Interviewer: The target is the flagellin biosynthesis protein FlgD, with this sequence: MKKYIKYTVLVLVLGLFANQAIAQTSKYKCMLQMSNYVGEGAYIVVSLINPKGQYEKTLYVMGDDKKWYKDIKEWYKFYNKKKKVDAKTGASVAGGDRSVTVLEIDDSKLNAGYKIRFESAVENQKYHVTDVEIPLTTEGLAEKAEGKGYIRFVKLSKM

The starting binder is this nanobody: EVQLVESGGGLVQPGRSLTLSCAASGFTFSVSVMGWYRQAPGKQRELVAAIRDTLTYVADSVKGRFTISRDNAKNSIYLQMNSLRPEDTALYYCARTNTRRSRGSPRYWGQGTQVTVSS

Co-folded model of the target and the binder:
């Protein structure tokens, strides 16, 4: 009886450590090269998209003035519904420029059906809901992703 | 001091042409993104065309009819407007675009030149 109690406590303690499997994040260098479009600086939102295609989390906002966030139309529906963004923001990105930022992504999201979506808008020009969309997989992260709008390419590199 | 002076507006008949000019001073013109904007009565100001170095943007509503150009020696940009339509009637502004949009960051504007297209 004491022997089984000791094993039960040890299993529970090991189970607690296993259940405390630390949710870990990894940092990714996000290199974003803008196309040579002409116009105002682009606002770009980087979002984590779940396997059902829904916005789950904002990873970064390239644009500091919330007045223009409504131009990122589909993301703004998510932002406005939640009334909060817990993500770093930075400057908008001009045509021809390169931006380097750091994204923090939960390790459990890799190879789990998630995507990283880059939305872009330029004042008085078109909005691109999927300028870049990268499967969050080992294969999807291996190469640079080419843009369909104001972004020429994005490369995510685990740090 | 940044100064932008538009000229060349007027009253023209539909189908005719007009050239707008903008003389700029007070900044490094050759490396700046410059644009033409217009505002019709009761409408929001809209970008018509923009130029950076030799690269241009022209709005879909005027593509094929309007051409933007620049002359760095004269610190000037131009808007060639062909096949003018009544819907092109607006106050036309020259602007240096702001490549970085933050709260309180100004875009520099001229005073505008009126273009009226009517029979």

Designer: Every structure and binding effect here is inferred by computation rather than measured.

Interviewer: The first edit is arginine 100 to leucine, in the binder's CDR3 loop, where the arginine grazes the target's Ala91 and Ser92. Does this variant gain or lose predicted affinity?

Designer: It is predicted to lose a great deal, so the starting design remains the parent, the design on which the next edit is made. The variant has no reliable placement on FlgD, and the arginine's faint contacts don't explain so large a loss.

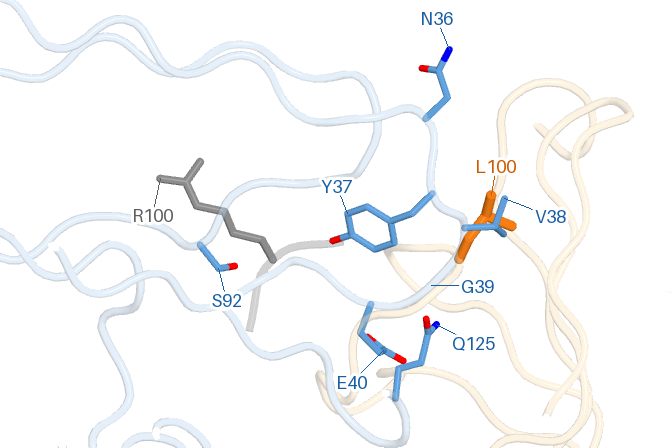
Arginine 100 to leucine, laid onto the parent's pose, with the old side chain gray, the new one orange and target residues, including Val38, Glu40 and Ser92, blue. Dashes in these pictures mark polar contacts in a single prediction; the description keeps to bonds found in a majority of the models.

Interviewer: Take threonine 56 to methionine in CDR2 with arginine 107 to serine in CDR3. Thr56 brushes the target's Val38, while Arg107 forms salt bridges with its Glu40 and Glu123. Is binding left intact?

Designer: No, predicted binding is badly impaired, and no convincing complex emerges. Losing a positive charge beside the glutamates is a plausible cause, though this variant can't separate the two edits.

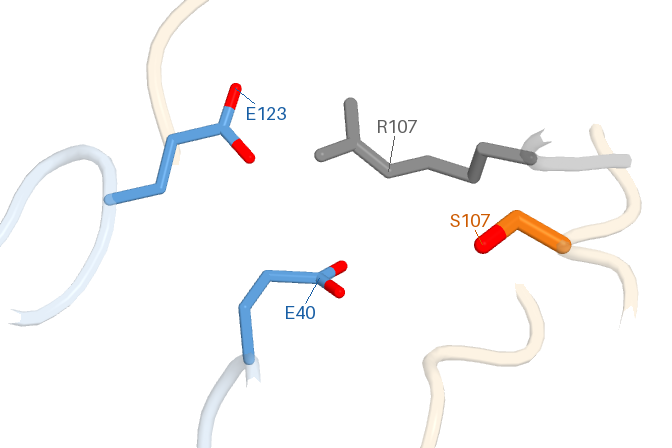
Arginine 107 to serine, with the target's Glu40 and Glu123.

Interviewer: Arginine 107 to threonine changes that same salt-bridging residue alone. Is it an upgrade or a downgrade?

Designer: A predicted downgrade, with the binding pose uncertain. Threonine is short and neutral, so it probably can't replace a long, positive side chain reaching toward this acidic patch.

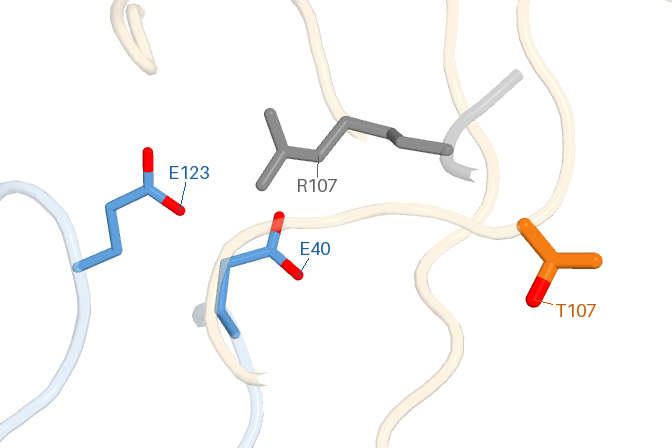
Arginine 107 to threonine, with the target's Glu40 and Glu123.

Interviewer: In CDR2, consider arginine 52 to lysine. The arginine hydrogen-bonds to the target backbone at Asn36, Tyr37 and Gly95 and rests against the target's Val38. Is binding up, down or flat?

Designer: Flat in the prediction, so the parent stays. Lysine keeps the Val38 contact and the Gly95 bond but drops the bonds to Asn36 and Tyr37. Elsewhere, the binder's Arg103 gains a hydrogen bond to the target backbone at Asp64. Another long, positive side chain seems to do enough of arginine's job.

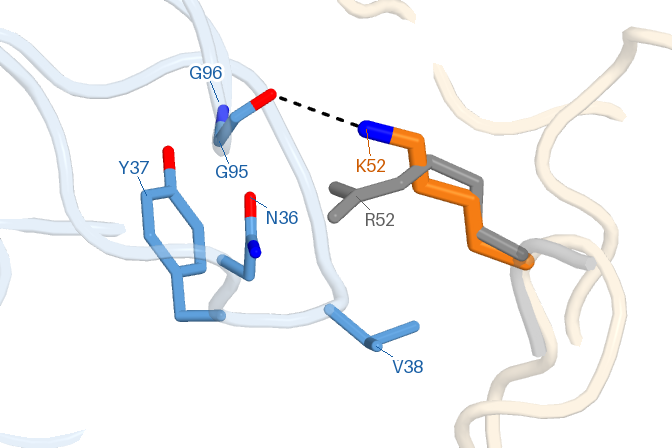
Arginine 52 to lysine, with the target's Asn36, Tyr37, Val38 and Gly95.

Interviewer: Now judge arginine 52 to lysine together with serine 102 to arginine. Ser102, in CDR3, only skims the target's Asp65. Does binding drop?

Designer: No, modelled binding holds steady, and neither edit is kept. Lys52 retains just its packing against the target's Val38, while the backbone of the binder's Leu47 gains a hydrogen bond to the target's Asn124. Arg102 finds no lasting partner, which suggests that placing a charge near an acid doesn't ensure a salt bridge.

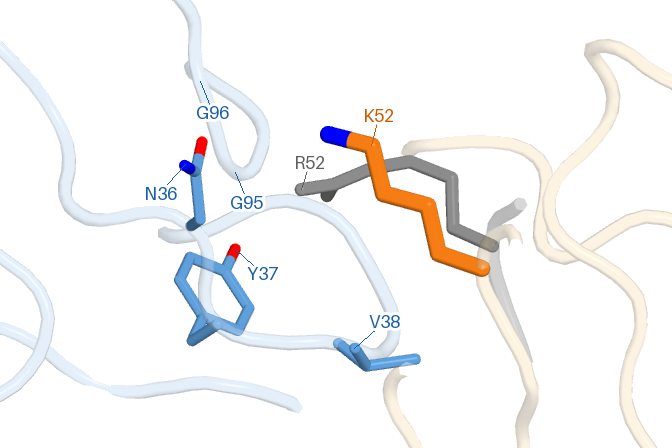
Arginine 52 to lysine in the paired variant, with the target's Asn36, Tyr37, Val38 and Gly95.

Interviewer: What about arginine 100 to proline, at the position lightly touching the target's Ala91 and Ser92? Is affinity gained or lost?

Designer: Predicted affinity falls sharply, with no dependable pose. Proline restricts the backbone and removes its amide hydrogen, so it may disturb the shape of CDR3.

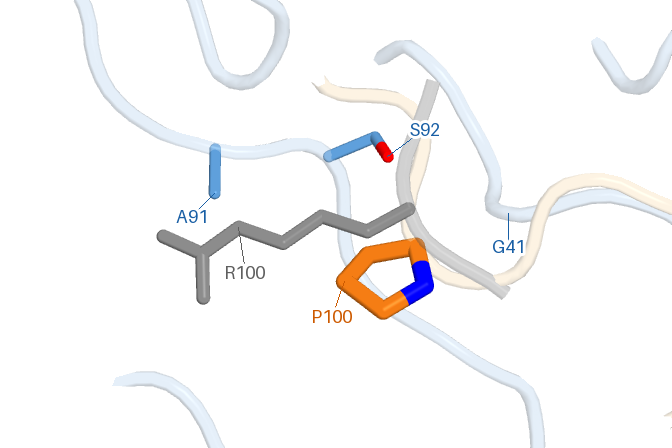
Arginine 100 to proline, with the target's Gly41, Ala91 and Ser92.

Interviewer: Next come alanine 50 to tyrosine in CDR2 and asparagine 98 to arginine in CDR3. Ala50 just reaches the target's Val38, and Asn98 has a backbone hydrogen bond to its Glu40. Does the pair leave binding intact?

Designer: No, it is predicted to impair binding severely, and the variant can't be placed with confidence. A bulky ring may not fit where alanine sits, but neither edit is isolated here.

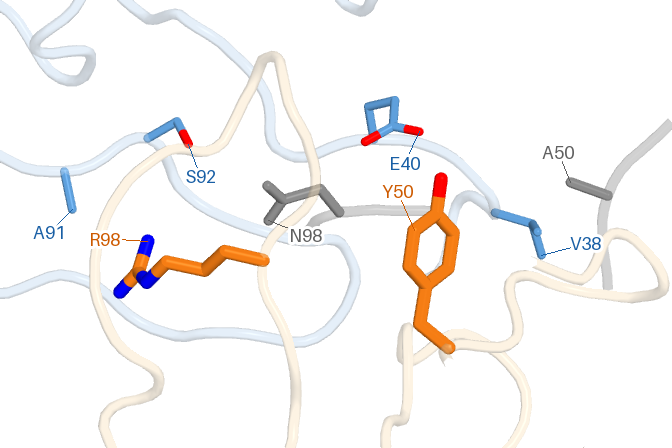
Asparagine 98 to arginine and alanine 50 to tyrosine, with the target's Val38, Glu40, Ala91 and Ser92.

Interviewer: Valine 58 to tyrosine changes a CDR2 residue with no stable contact on FlgD. Upgrade or downgrade?

Designer: An upgrade in predicted binding, and this variant becomes the parent. Tyr58 makes no stable target contact either, so the contacts leave the gain unexplained.

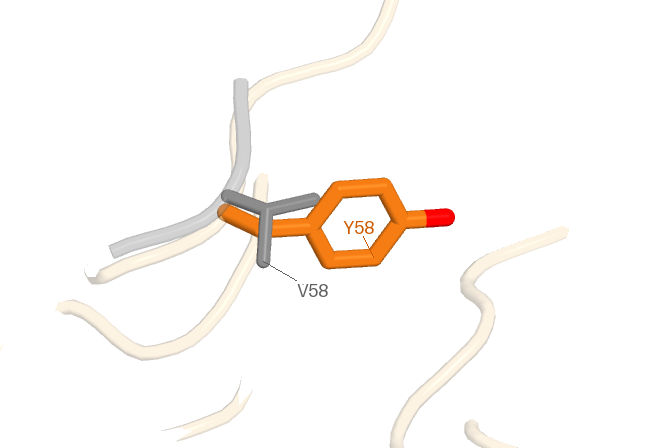
Valine 58 to tyrosine, with no target residue close enough to be drawn.

Interviewer: On that parent, take arginine 52 to leucine and arginine 107 to tyrosine. Arg52 has its bonds to the target backbone and its Val38 contact, and Arg107 pairs with the target's Glu40. Up, down or flat?

Designer: Far down, by the prediction, with no trustworthy pose. Leucine's side chain can't donate hydrogen bonds and tyrosine lacks the positive charge, so either or both could be responsible.

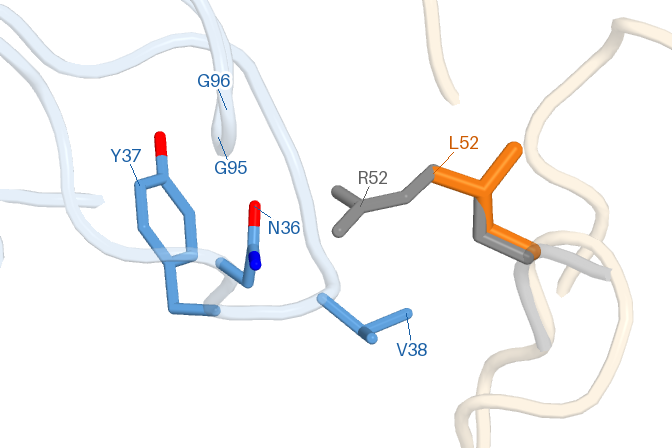
Arginine 52 to leucine, laid onto the parent's pose, with the target's Asn36, Tyr37, Val38 and Gly95.

Interviewer: Judge asparagine 98 to threonine, at the residue whose backbone bonds to the target's Glu40. Does binding drop?

Designer: Yes, computed binding drops steeply, and the pose is unresolved. Threonine could in principle make the same backbone bond, but it branches right beside the main chain and may favor a different loop shape.

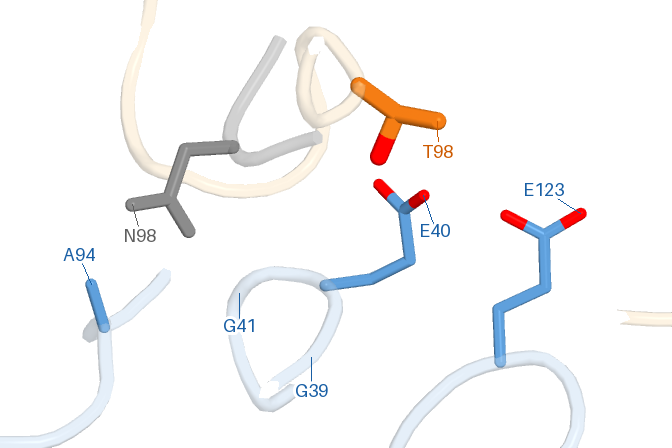
Asparagine 98 to threonine, laid onto the parent's pose, with the target's Gly39, Glu40 and Gly41.

Interviewer: In CDR2, tyrosine 57 to histidine replaces a ring lying against the target's Val38 and Gln125. Does the variant gain or lose affinity?

Designer: It loses predicted affinity. Histidine touches the same residues, but its smaller, more polar ring probably covers them less well, particularly the nonpolar valine.

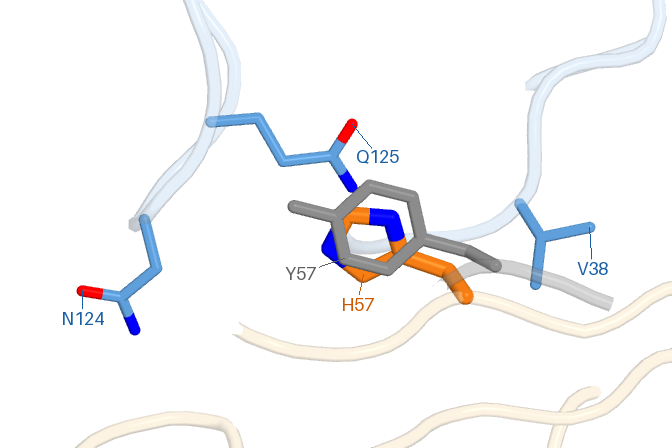
Tyrosine 57 to histidine, with the target's Val38, Asn124 and Gln125.

Interviewer: Threonine 97 to isoleucine alters a CDR3 residue that sits against the target's Glu40. Is binding left intact?

Designer: Yes, and it is predicted to improve, making this the new parent. Ile97 still leans on Glu40, and the binder's Arg101 gains packing against the target's Gly41. Glutamate has a nonpolar stem beneath its charged tip, which the larger hydrocarbon side chain may fit more snugly.

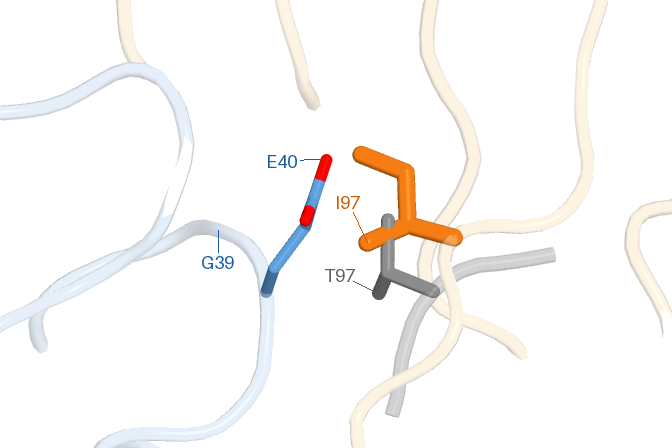
Threonine 97 to isoleucine, with the target's Gly39 and Glu40.

Interviewer: At that same contact with Glu40, is isoleucine 97 to serine an upgrade or a downgrade?

Designer: A large predicted downgrade. Serine hydrogen-bonds to the target's Glu40, but the binder's framework Tyr37 loses its own bond to that glutamate. The binder's Arg101 also loses its packing against the target's Gly41 and its backbone bond to Tyr43, although the binder's Leu47 picks up contact with the target's Gln125. Bulk at 97 seems to support the neighboring interactions better than a small hydroxyl side chain does.

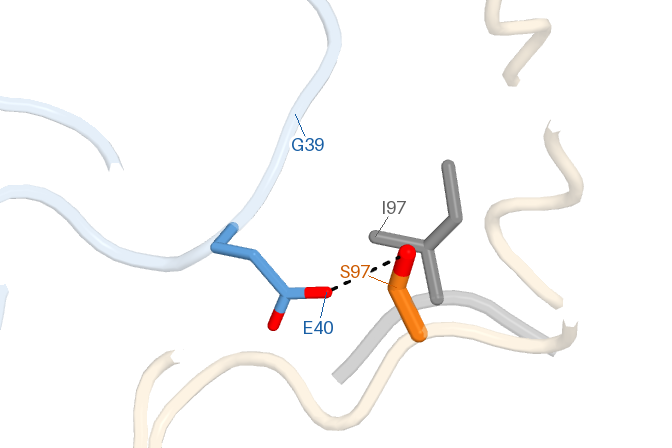
Isoleucine 97 to serine, with the target's Gly39 and Glu40.

Interviewer: Tyrosine 58 to serine returns to the CDR2 position without a lasting target contact. Up, down or flat?

Designer: Flat as modelled, so the parent keeps Tyr58. Serine has no steady partner either, and the binder's Arg101 stops packing against the target's Gly41. An aromatic ring doesn't appear essential at 58.

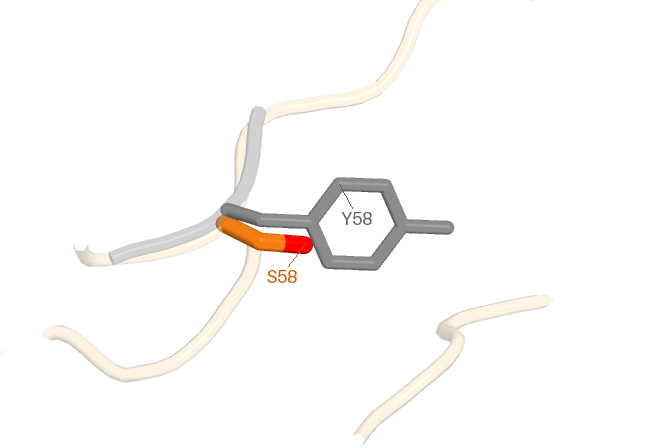
Tyrosine 58 to serine, with no target residue close enough to be drawn.

Interviewer: Judge arginine 52 to leucine by itself. The arginine still bonds to the target backbone at Asn36, Tyr37 and Gly95 and lies against Val38. Does binding drop?

Designer: Yes, predicted binding drops heavily. Leucine merely brushes Val38, and those hydrogen bonds are gone. Since lysine is tolerated, this site probably wants a long, positive donor that can reach the target's backbone carbonyls.

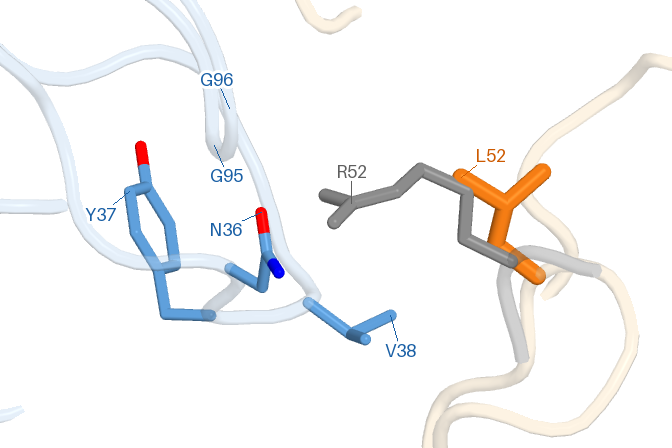
Arginine 52 to leucine, with the target's Asn36, Tyr37, Val38 and Gly95.

Interviewer: In CDR3, combine threonine 99 to serine with arginine 101 to methionine. Thr99 rests on the target's Ala94. Arg101 forms salt bridges with the target's Glu40 and Glu123, lies against Gly41, Tyr43, Trp68 and Glu123, and has backbone bonds to Tyr43 and Ser92. Is affinity gained or lost?

Designer: The prediction is a loss. Ser99 only grazes Ala94 and nearby target residues. Met101 keeps the packing with Trp68 and Glu123 and the Ser92 bond, but no salt bridges. The binder's Arg100 gains a bridge to the target's Asp97, while Arg52 loses its bond to the target's Gly95. Lost charge at 101 and looser packing at 99 could both contribute.

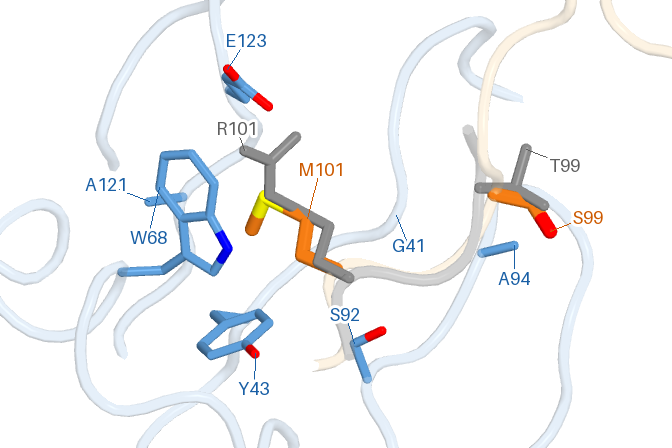
Arginine 101 to methionine and threonine 99 to serine, with target residues including Tyr43, Trp68, Ala94 and Glu123.

Interviewer: Take asparagine 98 to arginine with arginine 100 to methionine. In this parent, Asn98 bonds backbone to backbone with the target's Gly41, and Arg100 skims its Ala91 and Ser92. Is binding left intact?

Designer: Yes, and predicted binding improves, so both edits are kept. Arg98 retains the Gly41 bond, adds packing and a backbone bond to the target's Glu40, and forms salt bridges with Glu40 and Glu123. Met100 just brushes Ser92. The binder's Arg101 gives up its Glu123 bridge and gains a hydrogen bond to Gly41's backbone.

The new charge pairing is a plausible reason, though neither edit can take sole credit. Arg98 also appears in the poorly performing variant with Tyr50, which casts suspicion on that tyrosine, but the two variants differ elsewhere too.

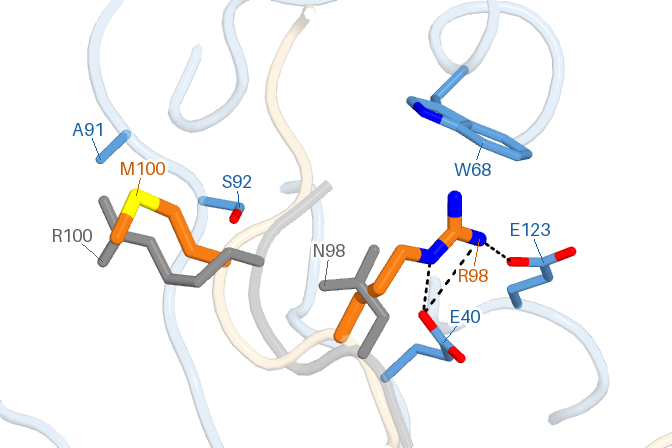
Asparagine 98 to arginine and arginine 100 to methionine, with target residues including Glu40, Ser92 and Glu123.

Interviewer: Which design comes out best overall?

Designer: The one carrying valine 58 to tyrosine, threonine 97 to isoleucine, asparagine 98 to arginine and arginine 100 to methionine. It is predicted to bind far better than the start, with a confidently modelled interface. Its sequence is: EVQLVESGGGLVQPGRSLTLSCAASGFTFSVSVMGWYRQAPGKQRELVAAIRDTLTYYADSVKGRFTISRDNAKNSIYLQMNSLRPEDTALYYCARIRTMRSRGSPRYWGQGTQVTVSS

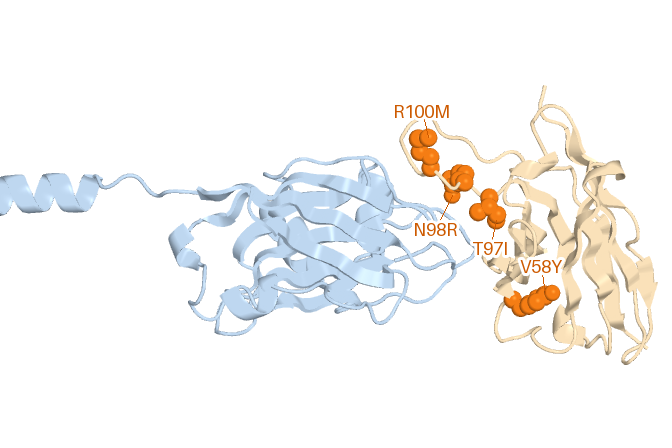
The whole final complex, with FlgD pale blue, the binder pale orange and the side chains that differ from the start as orange spheres.

Interviewer: What does this target want from a binder?

Designer: The predictions favor long, positive side chains facing the target's Glu40 and Glu123. The binder's Arg98 and Arg107 supply them, and its framework Tyr37 adds a hydrogen bond to Glu40. Its Arg101 lies against the target's Tyr43 and Trp68 and pairs with Asp71. At binder position 52, arginine or lysine suits the target loops around Val38 and Gly95.

They also favor close packing around those charges: isoleucine at 97 against the target's Gly39 and Glu40, and tyrosine at 57 against its Val38 and Gln125. The binder's Leu47, Leu55 and Thr99 rest on the target's Asn124, Asn36 and Ala94, respectively. Position 58 accepts tyrosine or serine without steady contact.

In the binder, the predictions argue against leucine at 52, histidine at 57, serine at 97, threonine at 98 and a short, neutral residue at 107. Tyrosine at 50, serine at 99 and methionine at 101 are suspect only from paired edits. Position 100 needs care despite its faint contacts: methionine is accepted alongside Arg98, while leucine and proline are predicted to be very costly in the starting design.